The target is a DUF4242 domain-containing protein from a Dehalococcoidia bacterium.

Target sequence: MPLYRIRRDVGEISQEDLDAASFRAIVCAPQFPGLKWVRSYWDRFGGRLDCIYEAVNAEQLEEHARVSRIPCDEVSEVTEMLPDTYLHG

Starting nanobody, numbered sequentially along the chain: QVQLVESGGGSVQPGGSLRLSCVVSGYSIIGFIIGWFRQVPGKGLEWVSGIYVRSGTTYYADSVKGRFTISQDNAKNTVYLQMNSLKPEDTAMYYCAAVRFGYGYTDAIGYWGKGTQVTVSS

Computed backbone of the complex, before any changes:
């Protein structure tokens, strides 16, 4: 399954409002087969989320964001790099 | 095991009112965000309303603001959706959903009810 990074410009968002957005994202995800939330990084000072998802394509993530009512400012296919991948002998 | 059971759906004329109930069993609702979603056959799921139970903070989609009110009764472990000024566009299957964030986002657990039908016919 392809891996994507989504940039979400959230601005000043409280923890409570972020939890409410995450609720919508979790509940809406099953209508998109293959879509799986992997992790996110919240830059509180910069007002951004970077969300890592598995999905069949970028359009799926854009539609998930629309039905979830969450920002979707950039979607890029990415490849994960882990130190453990390089350290196994 | 956490279970969600919706009730209160039915048929009404435009301008009418209905109150949906979502009864939660197996766990206290206080640890949850609970909300309502709806689906028209052949269309995708649409978020309607949510409540962050611990704080009582409520959230509404723009299409229902001013007409729908979400509320909670913690003693009955129940969330309500009061739907006023109903329109034919509100016709859908309504689902209650809940997510618990007790261990952080990666440990979030989501639950769904089986739905209750709302039909608004002119």
């Amino acid at each position: 399954m392809p891996l994507y990074r989504i940039r979400r410009d959230v601005g000043e968002i409280s923890q409570e409002d972020l939890d409410a957005a995450s609720f919508r994202a979790i509940v809406c995800a099953p209508q998109f087969p293959g879509l799986k939330w992997v992790r996110s990084y919240w830059d509180r000072f910069g007002g951004r989320l970077d969300c890592i998802y598995e999905a069949v394509n970028a359009e799926q993530l854009e539609e998930h964001a629309r039905v979830s009512r969450i920002p979707c400012d950039e979607v890029s296919e990415v490849t994960e790099m882990l130190p453990d991948t390089y350290l196994h002998g | 095991q956490v279970q969600l059971v919706e009730s209160g759906g039915g048929s009404v004329q435009p301008g009418g009112s209905l109150r949906l109930s979502c009864v939660v069993s197996g766990y206290s609702i206080i640890g949850f965000i609970i909300g309502w979603f709806r689906q028209v056959p052949g269309k995708g799921l649409e978020w309607v309303s949510g409540i962050y139970v611990r704080s009582g903070t409520t959230y509404y989609a723009d299409s229902v603001k001013g007409r729908f009110t979400i509320s909670q009764d913690n003693a009955k472990n129940t969330v309500y959706l009061q739907m006023n000024s109903l329109k034919p566009e509100d016709t859908a299957m309504y689902y209650c959903a809940a997510v618990r964030f007790g261990y952080g986002y990666t440990d979030a657990i989501g639950y769904w009810g089986k739905g209750t039908q709302v039909t608004v016919s002119s």

All structures and effects on binding described here were predicted by computation, and none was measured at the bench.

## Candidate 1: positions 35 and 98

With G35→W in the binder's CDR1 and A98→K in its CDR3, predicted affinity fell sharply. Both small residues had only grazed target F23, and the variant could not be placed reliably on the target. The larger side chains may not have fitted, though neither was tested alone. The starting sequence remained the working design.

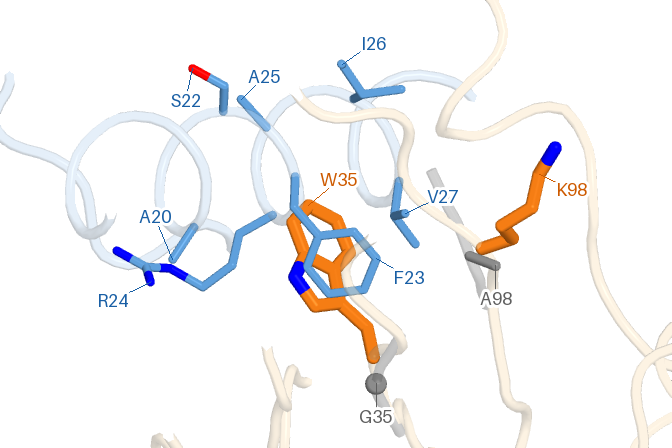
G35→W and A98→K overlaid on the earlier pose near target F23, R24 and V27, with old side chains gray, new ones orange and target residues blue. Dashes in these pictures mark polar contacts in a single prediction; the text follows the consensus of the predictions, so the two can differ.

## Candidate 2: positions 57 and 105

T57→I in CDR2 and Y105→S in CDR3 weakened the modelled interaction and were dropped. Isoleucine lay against target E16 but lacked threonine's hydroxyl to hydrogen bond with it, and binder S55 lost its bond to E16 too. S105 stayed against target W37 and added a hydrogen bond to the V38 backbone, apparently too little to compensate.

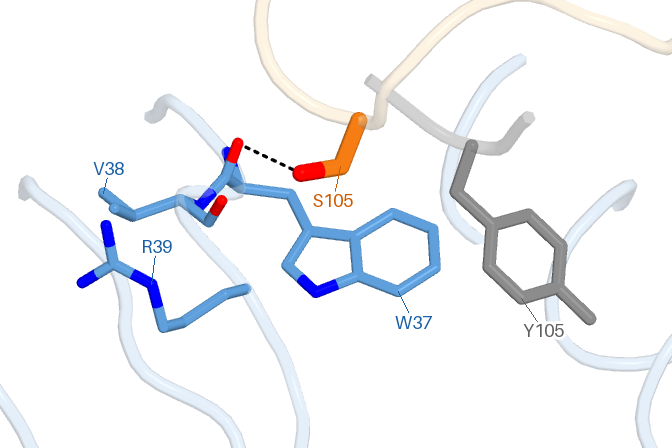
Y105→S beside target W37, V38 and R39, with the old binder overlaid on the new pose.

## Candidate 3: positions 52 and 99

Predicted affinity was far lower with Y52→W in CDR2 and V99→Y in CDR3. Y52 had rested on target E16 and hydrogen bonded to D19, while V99 met the hydrophobic target pair F23 and I26. No dependable binding mode emerged, so the missing hydroxyl at 52 and crowding by the larger side chains were only possible causes. Neither substitution was kept.

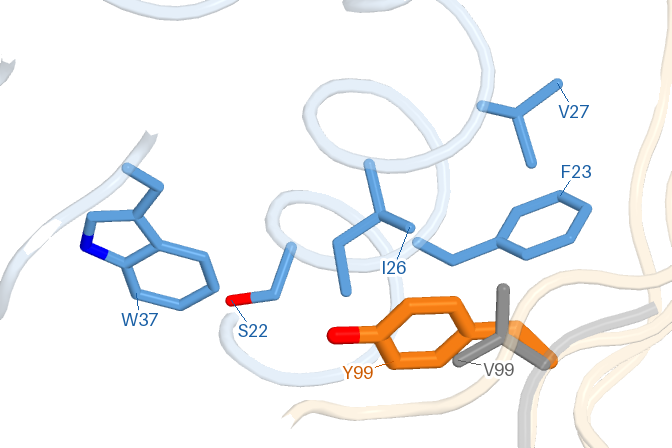
V99→Y overlaid on the earlier pose near target F23, I26 and V27.

## Candidate 4: positions 34 and 110

With I34→V in CDR1 and G110→A in CDR3, predicted affinity rose. Valine touched target F23 as lightly as isoleucine had, while alanine's methyl just reached target I26 from a position that had made no stable contact. Binder F101 also gained packing against target F23. These modest changes may have let CDR3 settle more snugly on the hydrophobic patch. Both entered the working design.

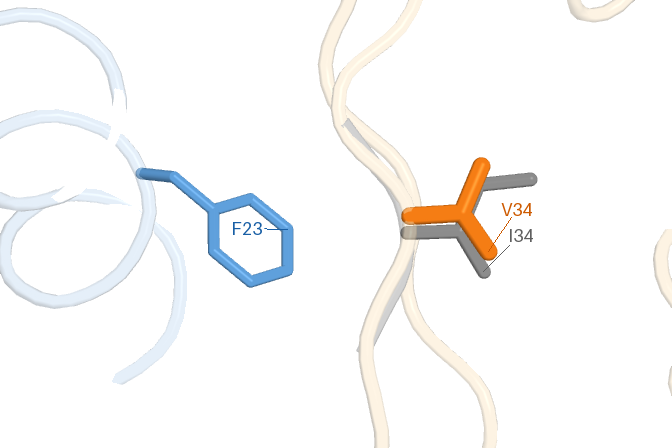
I34→V shown with target F23.

## Candidate 5: positions 55 and 98

S55→Y in CDR2 and A98→W in CDR3 had a strongly negative predicted effect and were discarded. Tyrosine traded serine's hydrogen bond to target E16 for simple packing, and tryptophan, for all its size, still only skimmed target F23. Binder Y59 lost its packing against target D17, as did binder F101 against target D19 and F23, suggesting that the added bulk disturbed neighbouring contacts.

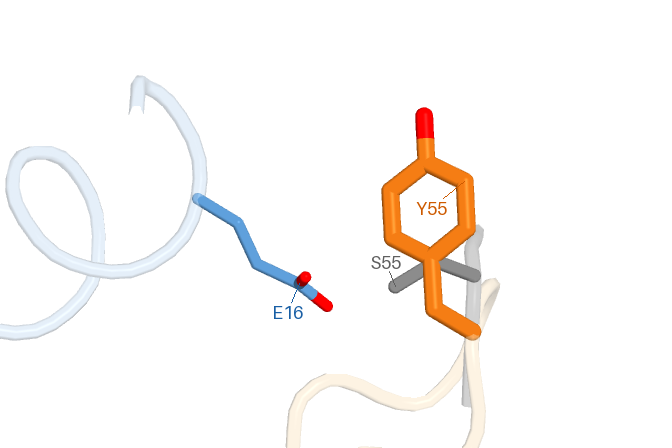
S55→Y beside target E16.

## Candidate 6: positions 57 and 105

The modelled interaction became much weaker with T57→P and Y105→F. Phenylalanine kept the contact with target W37 and extended it to D19 and S22. Proline, however, could donate no hydrogen bond to target E16, and the bond from binder S55 vanished again. As in candidate 2, gains around position 105 seemed unable to repay the loss of those polar partners. The working design stood.

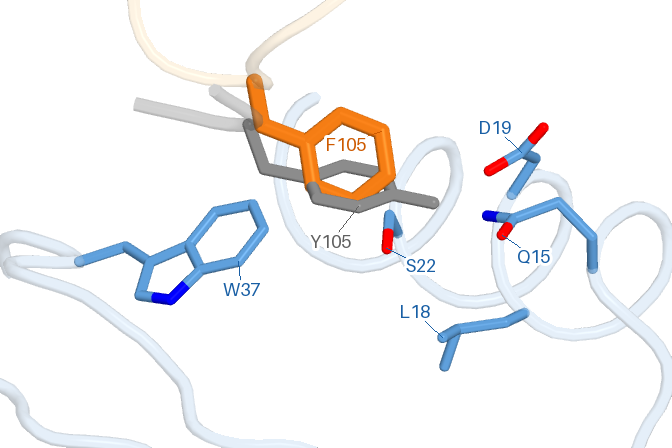
Y105→F near target D19, S22 and W37.

## Candidate 7: positions 35 and 59

G35→A in CDR1 and Y59→F in CDR2 lowered predicted affinity greatly and were left behind. Y59 had covered target D17 and A20 and hydrogen bonded to D17, a bond that phenylalanine's side chain cannot make. Even a methyl might also have been too much at position 35, close to target F23. With the variant's placement uncertain, neither explanation could be confirmed.

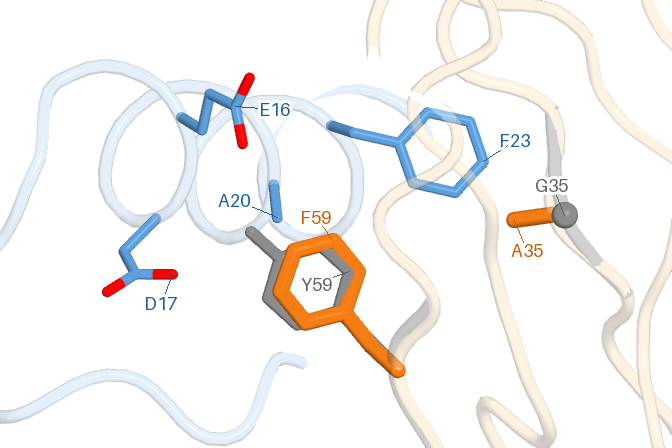
Y59→F and G35→A overlaid on the earlier pose near target D17, A20 and F23.

## Candidate 8: positions 59 and 99

The predicted effect of Y59→H with V99→M was negative. Histidine preserved the hydrogen bond to target D17, but its smaller ring gave up tyrosine's packing against D17 and A20. Methionine met target F23 and I26 as valine had. Elsewhere, binder I33 gained target A20 and binder F101 lost target I26. Reduced packing at 59 was a plausible cause, though not an isolated one, and the pair was set aside.

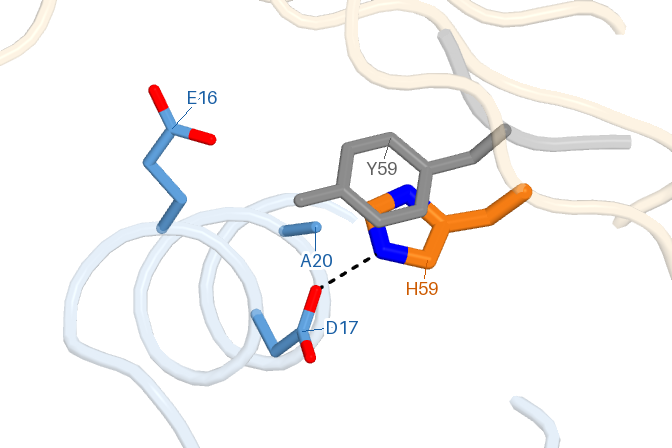
Y59→H beside target E16, D17 and A20.

## Candidate 9: positions 105 and 106

Y105→G and T106→N, both in CDR3, left predicted affinity about the same. Removing the tyrosine ring ended its contact with target W37, and binder F101 came away from target I26. Position 106 had no lasting contact before or after. This stretch of the loop therefore appeared to contribute little, and the working design retained Y105 and T106.

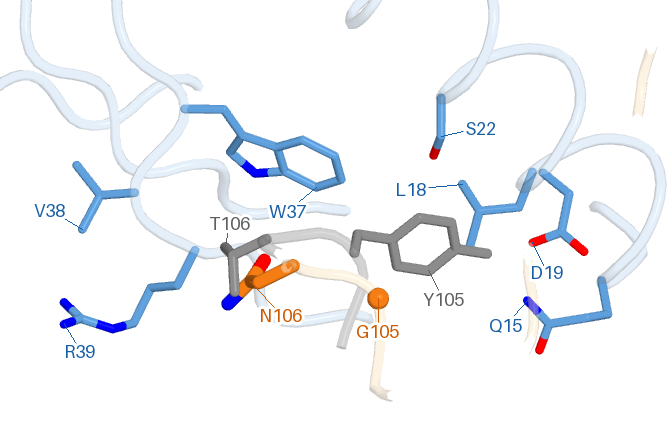
Y105→G and T106→N near target W37, V38 and R39.

## Candidate 10: positions 52 and 105

When Y52→G was paired with Y105→G, predicted affinity fell steeply. Y52 had lain across target E16 and D19 and hydrogen bonded to D19, whereas glycine hardly reached E16. G105 only brushed target W37. Since that substitution had been tolerated in candidate 9, the loss of the Y52 ring and hydroxyl was the likelier cause. Both tyrosines stayed in the working design.

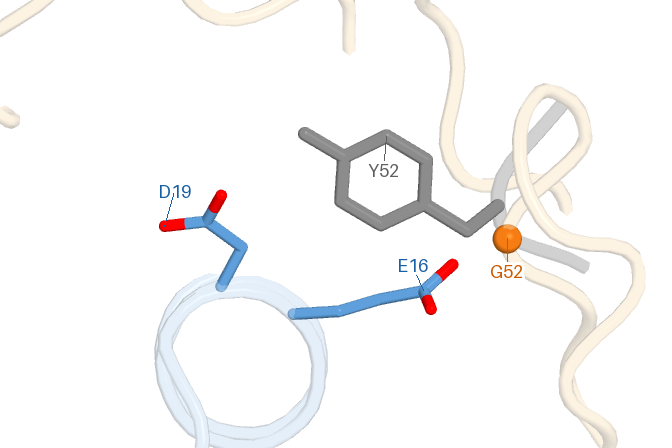
Y52→G beside target E16 and D19.

## Candidate 11: positions 35 and 98

G35→D and A98→P made the modelled interaction far weaker and were rejected. The original residues had sat just within reach of target F23, and the variant gave no trustworthy complex. A carboxylate near a hydrophobic patch is costly to bury, and proline could have distorted the backbone at the base of CDR3, so either might have been responsible.

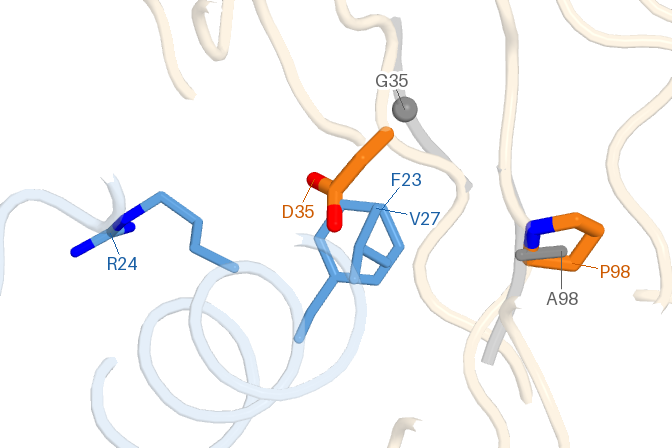
G35→D and A98→P overlaid on the earlier pose near target F23, R24 and V27.

## Candidate 12: positions 34 and 97

Predicted affinity was lower with V34→Q in CDR1 and A97→E in CDR3. Position 34 remained marginal to target F23. Alanine had fitted against target V27, but glutamate only grazed V27 and P30, and the binder shifted, perhaps because a charge suited that nonpolar spot poorly.

In the new pose, binder W47 and Y52 reached target F23, and binder Y59 reached target D19. In exchange, binder I33 left target D19, binder F37 left target F23, and the binder's L45 backbone lost its hydrogen bond to target Q31. Neither substitution was adopted.

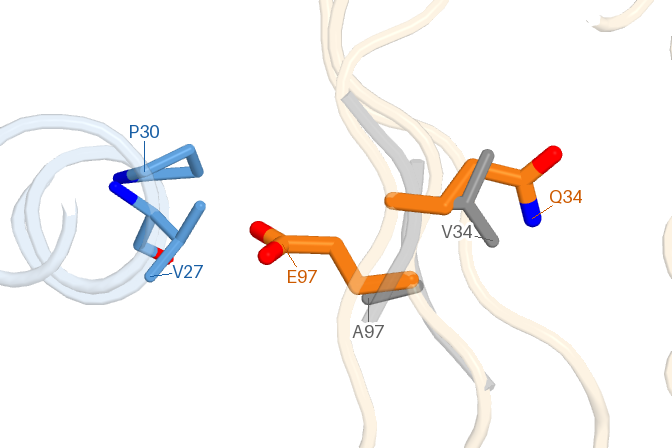
A97→E and V34→Q with target V27 and P30, the old binder overlaid on the new pose.

## Candidate 13: positions 52, 59, 101 and 105

Together, Y52→D, Y59→L, F101→L and Y105→L had a large negative predicted effect. They removed the CDR2 hydroxyls that bonded to target D19 and D17, the CDR3 ring spanning target D19, S22, F23 and I26, and the ring against target W37. Aspartate at 52 would also have faced an acidic surface. The complex was too uncertain to apportion blame, and all four were dropped.

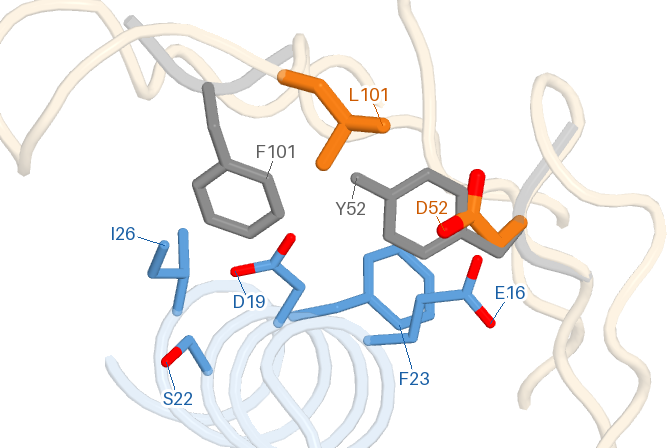
F101→L and Y52→D overlaid on the earlier pose near target E16, D19, F23 and I26.

## Candidate 14: positions 99 and 101

With V99→F and F101→Y in CDR3, predicted affinity was much lower. The old side chains had shared target F23 and I26, and no reliable arrangement was found for the new ones. As candidate 3 had behaved similarly, a rigid ring at 99 looked hard to accommodate, although both candidates carried a second substitution. The working design was unchanged.

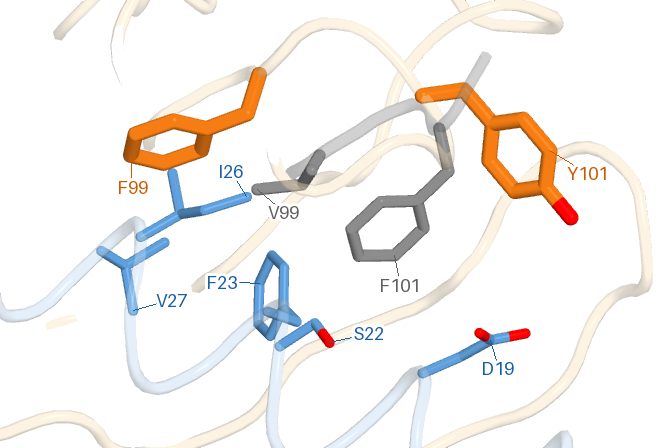
F101→Y and V99→F near target D19, S22, F23 and I26.

## Candidate 15: positions 57 and 98

The modelled interaction got weaker with T57→V and A98→F. Valine has nearly threonine's shape but no hydroxyl, and the hydrogen bond to target E16 gave way to a faint contact. Phenylalanine touched target F23 only lightly, as alanine had. Binder I33 gained packing against target A20, but the lost bond plausibly mattered more. The pair was not carried forward.

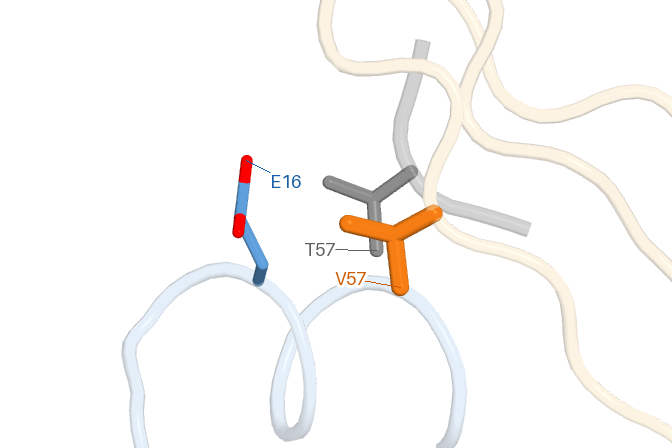
T57→V beside target E16.

## Candidate 16: positions 33, 34, 52 and 106

I33→T and V34→I in CDR1, with Y52→R and T106→V, brought a large fall in predicted affinity. Threonine kept target F23 but lost D19, while positions 34 and 106 stayed peripheral. Arginine formed a salt bridge with target D19 in place of tyrosine's packing and hydrogen bond.

Binder T57 and Y59 now leaned on target E16, with Y59 bonding to its backbone, but binder S55 and T57 lost their hydrogen bonds to it. The bond from binder L45 to target Q31 also went. A complementary charge apparently could not make up for this rearrangement, and the working design stood.

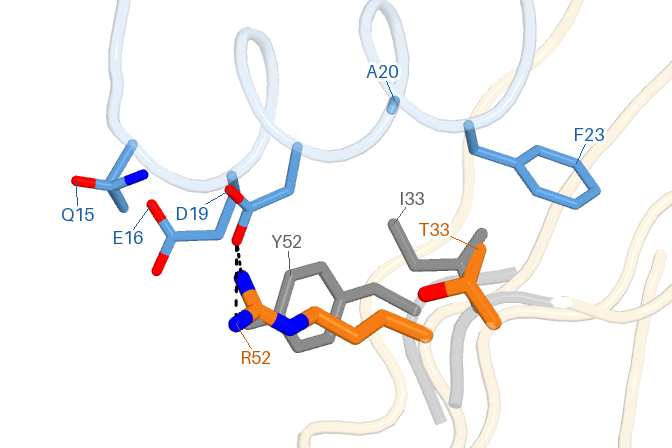
Y52→R and I33→T near target E16, D19, A20 and F23.

## Candidate 17: positions 99 and 104

The predicted effect of V99→R and G104→W, both in CDR3, was positive. Arginine kept valine's contacts with target F23 and I26, presumably through the flexible hydrocarbon part of its side chain. Tryptophan, like glycine, made no persistent target contact. Binder I33 gained target A20 and framework residue A61 gained target R69, while binder F101 lost target S22 and I26. These mixed changes did not clearly explain the result. Both substitutions joined the working design.

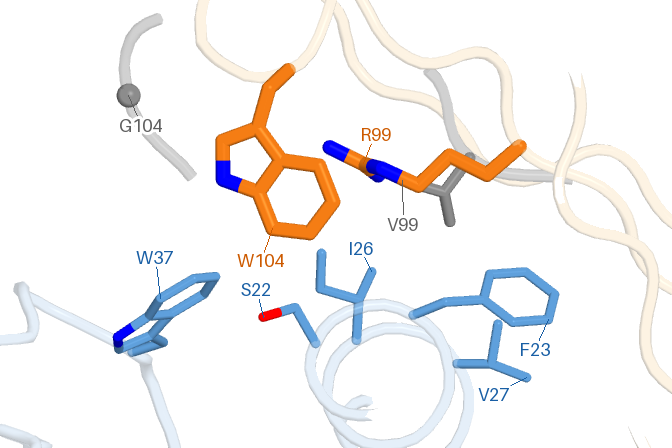
V99→R and G104→W with target F23, I26 and W37.

## Candidate 18: positions 33, 99, 101 and 104

Predicted affinity was higher with I33→L, R99→M, F101→P and W104→Y. Each position kept its partners: L33 lay against target D19, A20 and F23, binder M99 against target F23 and I26, and binder P101 against target D19. Position 104 still had no stable contact.

The gains appeared nearby, where the binder's framework F37 reached target R24 and its A97 reached target F23. Flexible, uncharged methionine may have suited the hydrophobic patch, and proline may have stiffened CDR3, but no single substitution could be credited. All four passed into the working design.

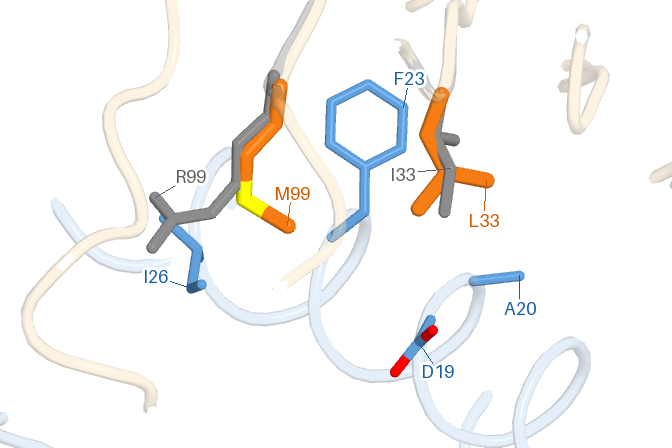
I33→L and R99→M near target D19, A20, F23 and I26.

## Candidate 19: positions 99 and 101

M99→V and P101→F, which restored two starting residues, made the modelled interaction much weaker. Valine held target F23 but lost I26. Phenylalanine spread across target D19, S22, F23 and I26, and binder Y105 gained hydrogen bonds to target Q15 and D19 and packing against D19. Binder E46 came away from target V67.

The added contacts made the size of the fall hard to explain. The comparison did support M99 and P101 as a pair in this background, and both were retained.

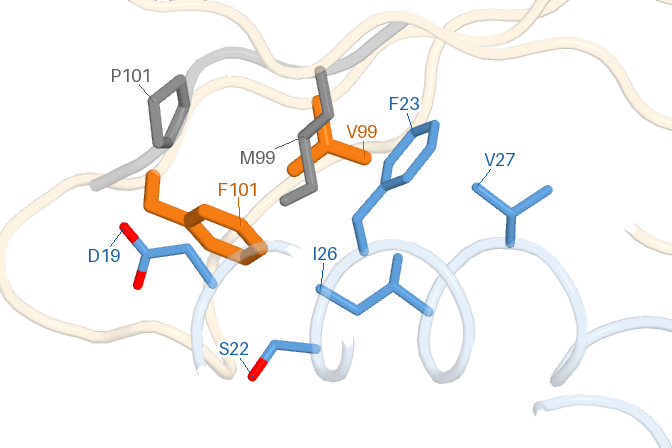
P101→F and M99→V near target D19, S22, F23 and I26.

## The best design

Candidate 18 was the best overall, with predicted affinity far higher than at the start and a confidently modelled interface. Relative to the starting nanobody, it carried I33→L, I34→V, V99→M, F101→P, G104→Y and G110→A.

Final sequence: QVQLVESGGGSVQPGGSLRLSCVVSGYSIIGFLVGWFRQVPGKGLEWVSGIYVRSGTTYYADSVKGRFTISQDNAKNTVYLQMNSLKPEDTAMYYCAAMRPGYYYTDAIAYWGKGTQVTVSS

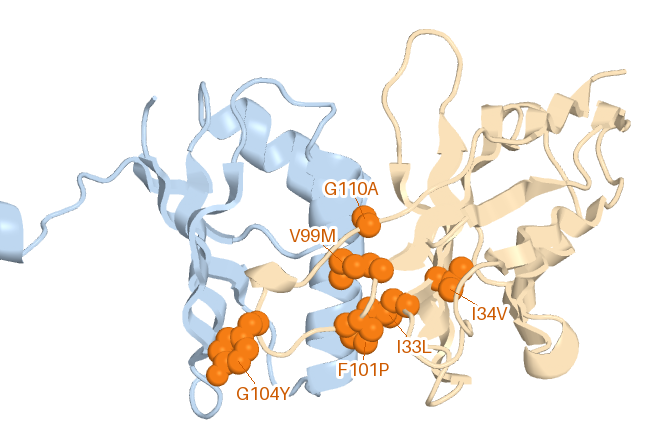
The whole final complex, with the target pale blue, the binder pale orange and side chains that differ from the start as orange spheres.

## What this target wants from a binder

The predictions favored nonpolar cover for the target's helical patch of F23, I26 and V27. The binder supplied it with leucine at 33, a small alanine at 97 and a flexible methionine at 99, supported by framework aromatics F37 and W112. Methionine at 99 with proline at 101 was strongly preferred to valine with phenylalanine, even though phenylalanine touched more of the target.

At the target's acidic E16, D17 and D19, the predictions favored neutral hydroxyl donors in CDR2. Binder S55 and T57 bonded to target E16, while binder Y52 and Y59 combined ring packing with bonds to target D19 and D17, respectively. The framework held the other end of the site, with the L45 backbone bonded to target Q31, E46 in a salt bridge with target R69, and W47 lying against target R24 and R69 and bonded backbone to backbone with target V67. These framework positions were never varied.

The predictions disfavored candidates that replaced any of those CDR2 donors, enlarged binder G35 or A98, put a charge at 97 or placed an aromatic ring at 99. Binder positions 104 to 106 appeared more permissive. Because substitutions always came in groups, these preferences remained inferences, but they pointed toward preserving the CDR2 hydrogen bonds and refining the hydrophobic fit without crowding it.